# Reading a nanobody interface on a CGGC domain-containing protein

A methionine, its flexible, greasy side chain projecting from a helix, marks the site studied here on a CGGC domain-containing protein. The binder is a nanobody of 122 residues. All structures and outcomes below come from computation, and none from a binding measurement.

Target sequence: MAKKIGIIFCEKIQDQTCIGCAKCFKAVNNKAFVFEGGDDRQVVFNTSCGDCPGLVLPKLQLQKMVLDALDEKVDEIYFGTCVKKATAIMNCPMNIDAIKKKIEEMFKVPVAVGTHDY

Starting nanobody: QVQLVESGGGVVQAGGSLRLSCAASGSDIDYLLMAWYRQAPGNVRRLVAAILVSLGATNYEDSVRGRFTISRDNAENTVSLQMNSLKPEDTAIYYCNVFYRDRRRRRYALSWGQGTQVTVSS

Numbering runs sequentially along each chain, without an antibody scheme. Mutated residues always belong to the binder, and the residues they touch belong to the target.

## Step 1

Problem: Leu33 in CDR1 touches target Gln61, Leu62 and Met65. In CDR2, Ala50 meets Met65, and Leu52 meets Met65 and Val66. What follows from Leu33 to Trp, Ala50 to Gly and Leu52 to Gly?

Solution: A large predicted loss, with no reliable pose. The glycines remove nonpolar surface and tryptophan may crowd the helix, but these effects cannot be separated.

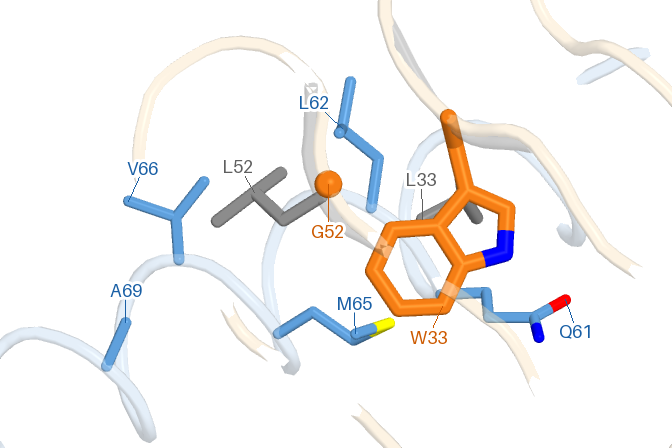
Leu33 to Trp and Leu52 to Gly, overlaid on the earlier pose near target Leu62, Met65 and Val66, with old side chains gray, new ones orange and target residues blue. Here and below, any dashes link polar atoms that lie close in one sampled model; some don't hold up in repeat predictions, and the text doesn't count them.

## Step 2

Problem: Leu32 rests on target Leu62, while Arg104 in CDR3 has no lasting partner. How do Leu32 to Lys and Arg104 to Ser fare?

Solution: The pair is predicted to be beneficial and is kept. Lys32 still meets Leu62, plausibly through its hydrocarbon stem, Ser104 stays free, and binder Ala57 loses target Ala69. These contacts do not explain the gain.

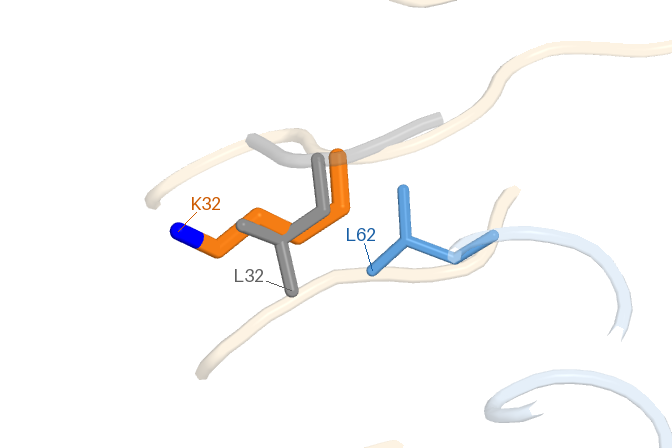
Leu32 to Lys beside target Leu62.

## Step 3

Problem: Leu33 lies against target Gln61, Leu62 and Met65. What does Leu33 to Tyr do?

Solution: It comes out ahead in the prediction and joins the best design so far. Tyr33 keeps all three partners and adds Pro58, although binder Asn59 slips off Met65. The broad ring probably covers more of the helix.

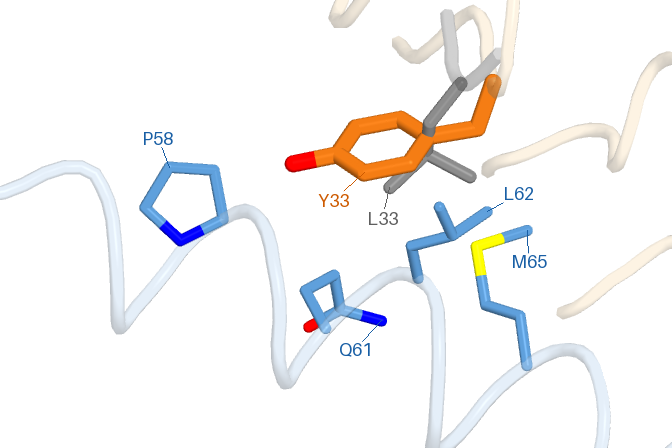
Leu33 to Tyr among target Pro58, Gln61, Leu62 and Met65.

## Step 4

Problem: Ala50 and Leu52 share target Met65, Leu52 also reaches Val66, and Arg101 grazes Glu11. What of Ala50 to Thr, Leu52 to Ile and Arg101 to Lys?

Solution: The set is predicted to be harmful. Thr50 and Ile52 keep the same partners, while Lys101 has none. Branching near the backbone may fit less well around Met65, though no single mutation can be blamed.

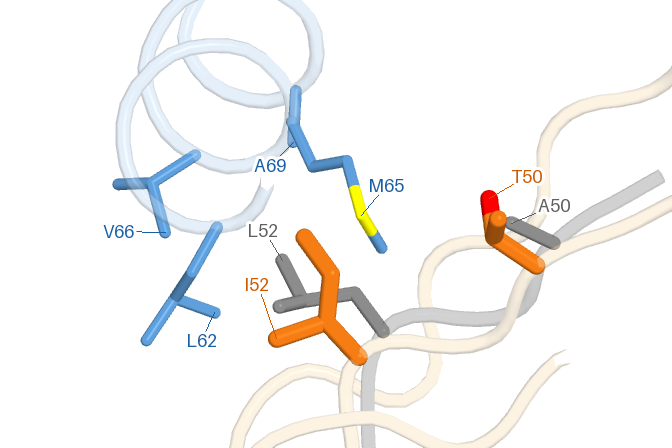
Leu52 to Ile and Ala50 to Thr near target Met65 and Val66.

## Step 5

Problem: Tyr33 spans target Pro58, Gln61, Leu62 and Met65, Arg101 brushes Glu11, and Tyr108 lies on Gly50 and Lys59. How do Tyr33 to Ile, Arg101 to Leu and Tyr108 to Asp compare?

Solution: They come out far behind in the prediction, and the pose becomes uncertain. Removing two aromatic rings at once may cost too much packing.

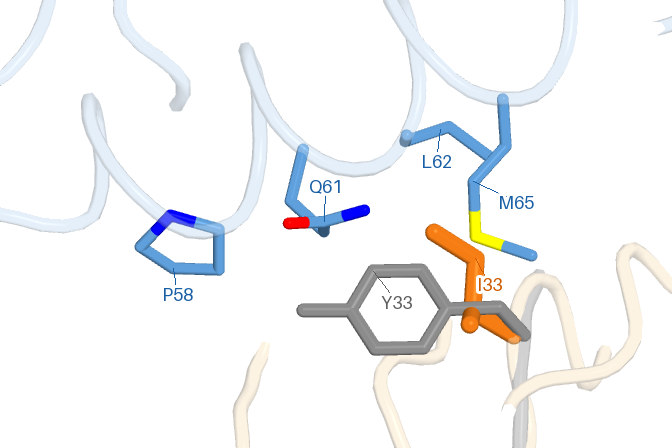
Tyr33 to Ile, overlaid on the earlier pose beside target Pro58, Gln61, Leu62 and Met65.

## Step 6

Problem: Arg107 in CDR3 only skims target Cys52. What is the effect of Arg107 to Lys?

Solution: The mutation is predicted to be neutral, and arginine stays. Lys107 grazes Asp51 instead. Both side chains are long and positive, which may make them interchangeable at this edge.

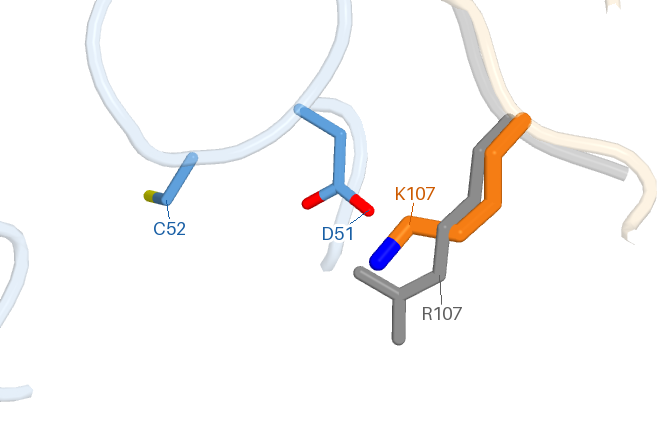
Arg107 to Lys near target Asp51 and Cys52.

## Step 7

Problem: Lys32 touches target Leu62, Tyr33 covers its four helix residues, and Asp102 has no regular partner. What comes of Lys32 to Leu, Tyr33 to Ile and Asp102 to Asn?

Solution: A predicted loss. Leu32 still meets Leu62 and Asn102 remains free, but Ile33 misses Pro58. Its shorter reach is a plausible cause, though not an isolated one.

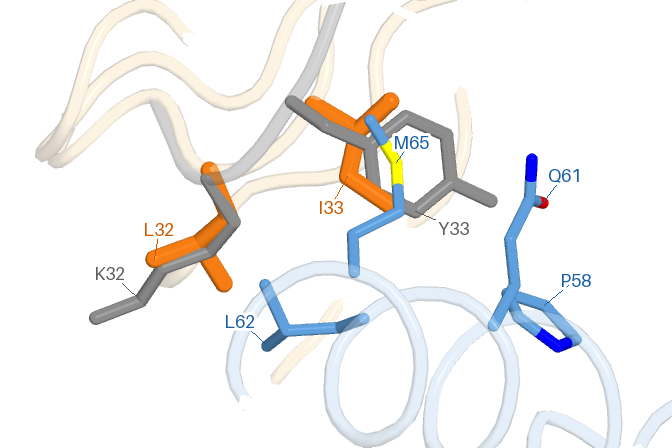
Tyr33 to Ile and Lys32 to Leu with target Pro58, Gln61, Leu62 and Met65.

## Step 8

Problem: Tyr33 and CDR3's Phe99 share target Pro58 and Leu62, Phe99 also meets Lys59, and Leu52 covers Met65 and Val66. How do Tyr33 to Phe, Leu52 to Val and Phe99 to Tyr perform?

Solution: They are predicted to diminish binding sharply. Phe33 loses Pro58 and Val52 loses Val66, while Tyr99 keeps its partners. Binder Leu47 picks up Met65, apparently too little to offset two shortened side chains.

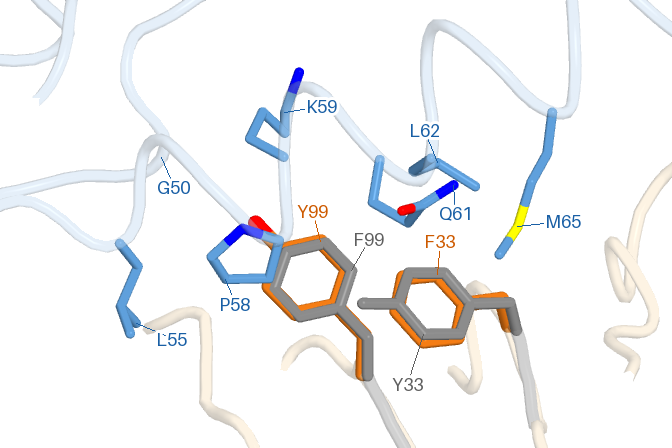
Tyr33 to Phe and Phe99 to Tyr around target Pro58, Lys59, Leu62 and Met65.

## Step 9

Problem: Tyr33 touches target Pro58, Gln61, Leu62 and Met65. Where does Tyr33 to Arg leave the design?

Solution: Behind in the prediction. Arg33 holds only Leu62 and Met65. A flexible, charged chain seems a poor substitute for a ring on this largely nonpolar patch.

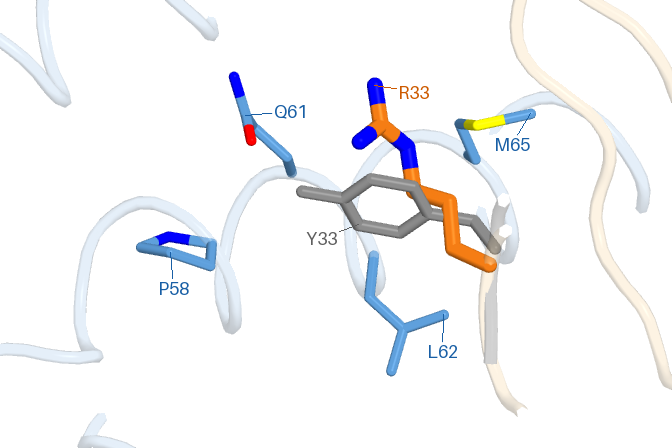
Tyr33 to Arg facing target Pro58, Gln61, Leu62 and Met65.

## Step 10

Problem: Asn59 in CDR2 brushes target Asp68, while Asp102 and Arg105 make no lasting contact. What happens with Asn59 to Asp, Asp102 to Arg and Arg105 to Thr?

Solution: Together they are predicted to boost binding, and all three carry forward. Asp59 forms a hydrogen bond to target Gln61 and a salt bridge with Lys64, and lies against Met65. Binder Leu55 also settles on Ala69. Arg102 and Thr105 stay free, so the carboxylate is the likeliest contributor, although it is not tested alone.

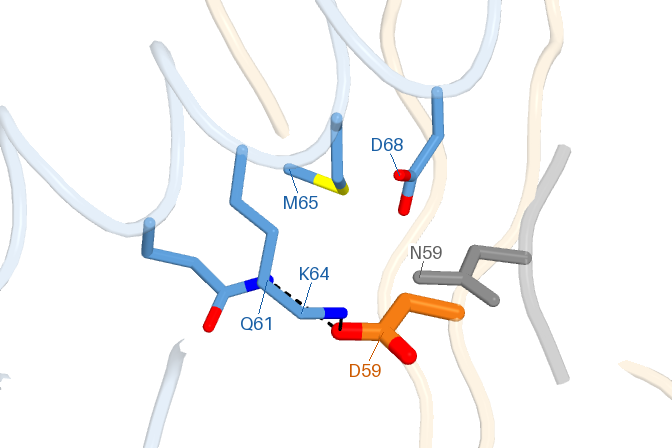
Asn59 to Asp near target Gln61, Lys64, Met65 and Asp68.

## Step 11

Problem: Lys32 meets target Leu62, and Tyr108 rests on target Lys59. What results from Lys32 to Tyr and Tyr108 to Asp?

Solution: The pair is predicted to be strongly deleterious, leaving no dependable pose. Asp108 also features in step 5, suggesting that this lysine favors a ring along its stem over a nearby negative charge. Other mutations accompany it both times.

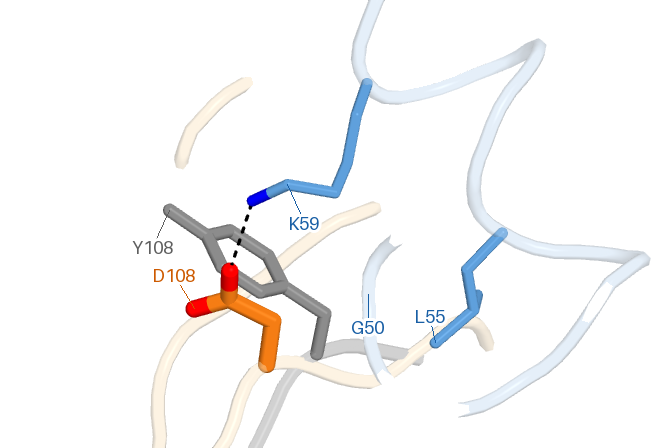
Tyr108 to Asp near target Gly50, Leu55 and Lys59.

## Step 12

Problem: Leu52 touches target Met65 and Val66, Ala57 now touches Ala69, and Phe99 touches Pro58, Lys59 and Leu62. What of Leu52 to Ile, Ala57 to Tyr and Phe99 to Ile?

Solution: A large predicted loss, without a trustworthy pose. Ile52 permits a pose in step 4, so suspicion falls more on added bulk at position 57 or the missing ring at 99.

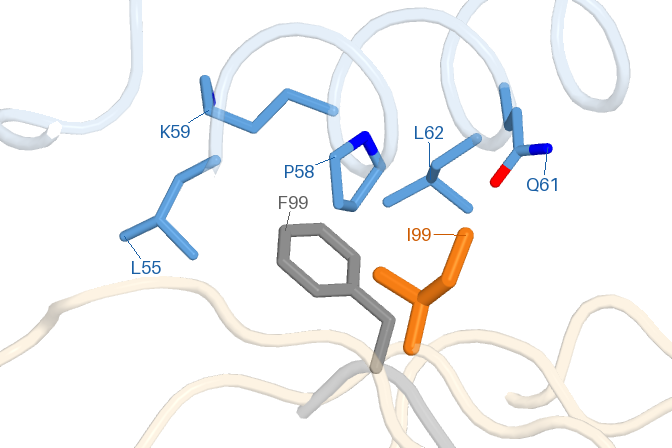
Phe99 to Ile beside target Pro58, Lys59 and Leu62.

## Step 13

Problem: Tyr33 holds its four helix partners, Arg107 now sits near the similarly charged target Lys12, and Ala109 grazes target Leu55. How do Tyr33 to Met, Arg107 to Asn and Ala109 to Leu fare?

Solution: They come out behind in the prediction. Met33 loses Met65, Asn107 has no steady partner, and Leu109 still only grazes. Binder Leu110 gains target Leu55, while binder Leu55 leaves Ala69. Thinner coverage of the helix may be responsible.

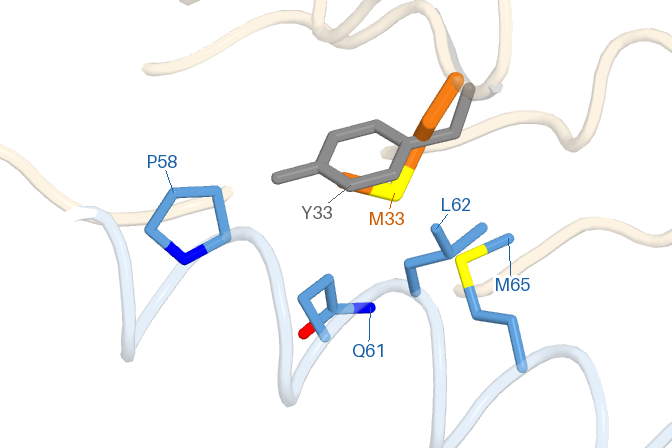
Tyr33 to Met among target Pro58, Gln61, Leu62 and Met65.

## Step 14

Problem: Arg107 lies close to target Lys12, positive beside positive. What does Arg107 to Asn do alone?

Solution: It is predicted to be very harmful, and no reliable pose emerges. The contacts do not explain this, since removing a repulsion should help. Asn107 allows a pose in step 13, so the severity deserves caution.

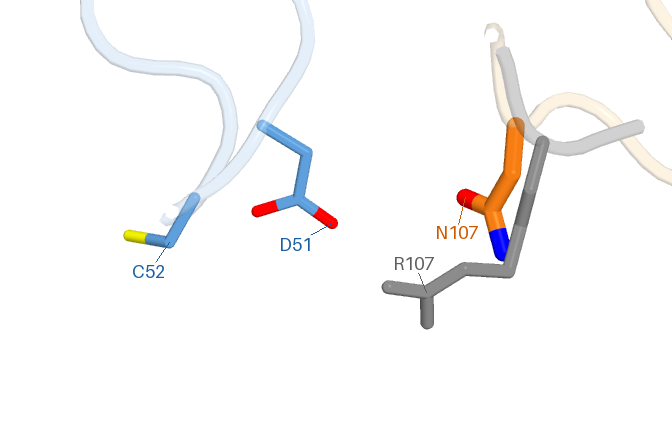
Arg107 to Asn, overlaid on the earlier pose near target Asp51 and Cys52.

## Step 15

Problem: Tyr33 covers target Pro58, Gln61, Leu62 and Met65. How does Tyr33 to Asn compare?

Solution: It is predicted to diminish binding greatly. Asn33 misses Pro58 and only skims the others. Binder Leu52 gains Leu62 and Phe99 gains target Leu55, while binder Leu55 loses Ala69. A short polar side chain probably leaves the center underfilled.

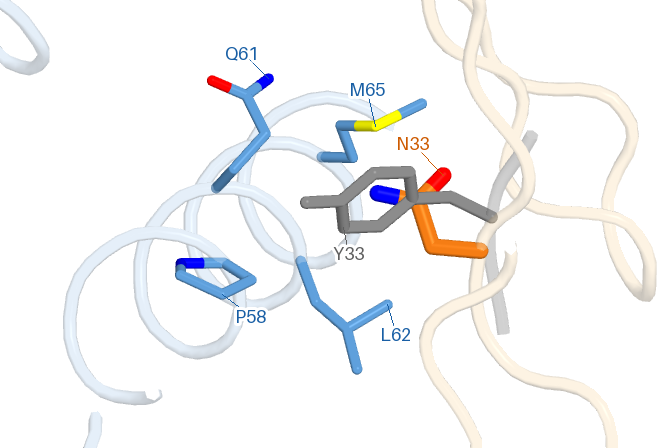
Tyr33 to Asn opposite target Pro58, Gln61, Leu62 and Met65.

## Step 16

Problem: Phe99 sits against target Pro58, Lys59 and Leu62. What is the effect of Phe99 to Trp?

Solution: A large predicted loss, with the binder no longer placed confidently. The double ring may be too big for a space that phenylalanine fits.

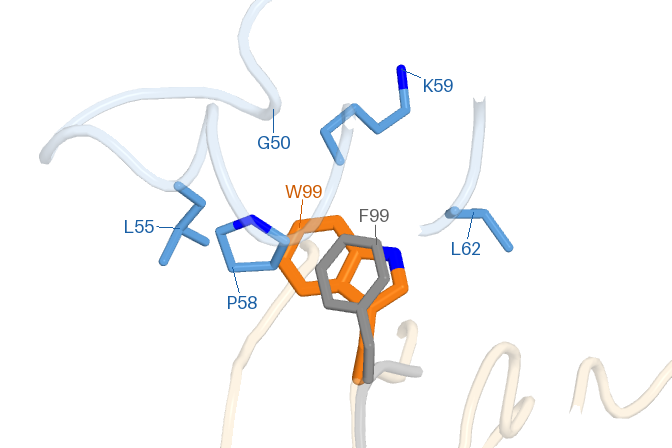
Phe99 to Trp near target Pro58, Lys59 and Leu62.

## The resulting design

The best design overall comes from step 10 and carries Lys32, Tyr33, Asp59, Arg102, Ser104 and Thr105. It comes out far ahead of the start in the prediction, with moderate confidence in its interface.

Final nanobody: QVQLVESGGGVVQAGGSLRLSCAASGSDIDYKYMAWYRQAPGNVRRLVAAILVSLGATDYEDSVRGRFTISRDNAENTVSLQMNSLKPEDTAIYYCNVFYRRRSTRRYALSWGQGTQVTVSS

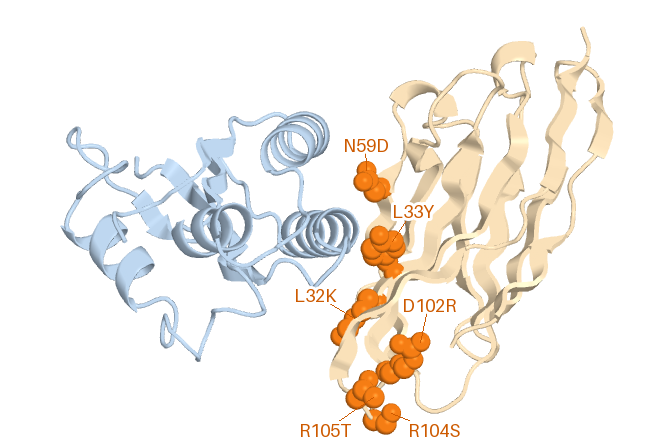
The whole final complex, with the target pale blue, the binder pale orange and side chains that differ from the start as orange spheres.

## What this target wants

The predictions favor close, mostly nonpolar coverage of the target's helical surface from Pro58 to Ala69. Binder Tyr33 is central: no other residue tried there reaches Pro58, Gln61, Leu62 and Met65 together. Phe99 supplies a single ring against target Pro58, Lys59 and Leu62, supported by Tyr108 on Lys59, Leu110 on Pro58 and Lys32 on Leu62.

In CDR2, the favored design keeps small Ala50 and aliphatic Leu52 around target Met65 and Val66, with binder Leu55 and Ala57 on Ala69. An acidic residue at binder position 59 complements target Gln61 and Lys64.

The predictions argue against arginine or asparagine at binder position 33, tryptophan at 99, and asparagine in place of a long, positive side chain at 107. They also discourage shrinking Leu52 or putting aspartate at 108, though that evidence comes only from combined mutations.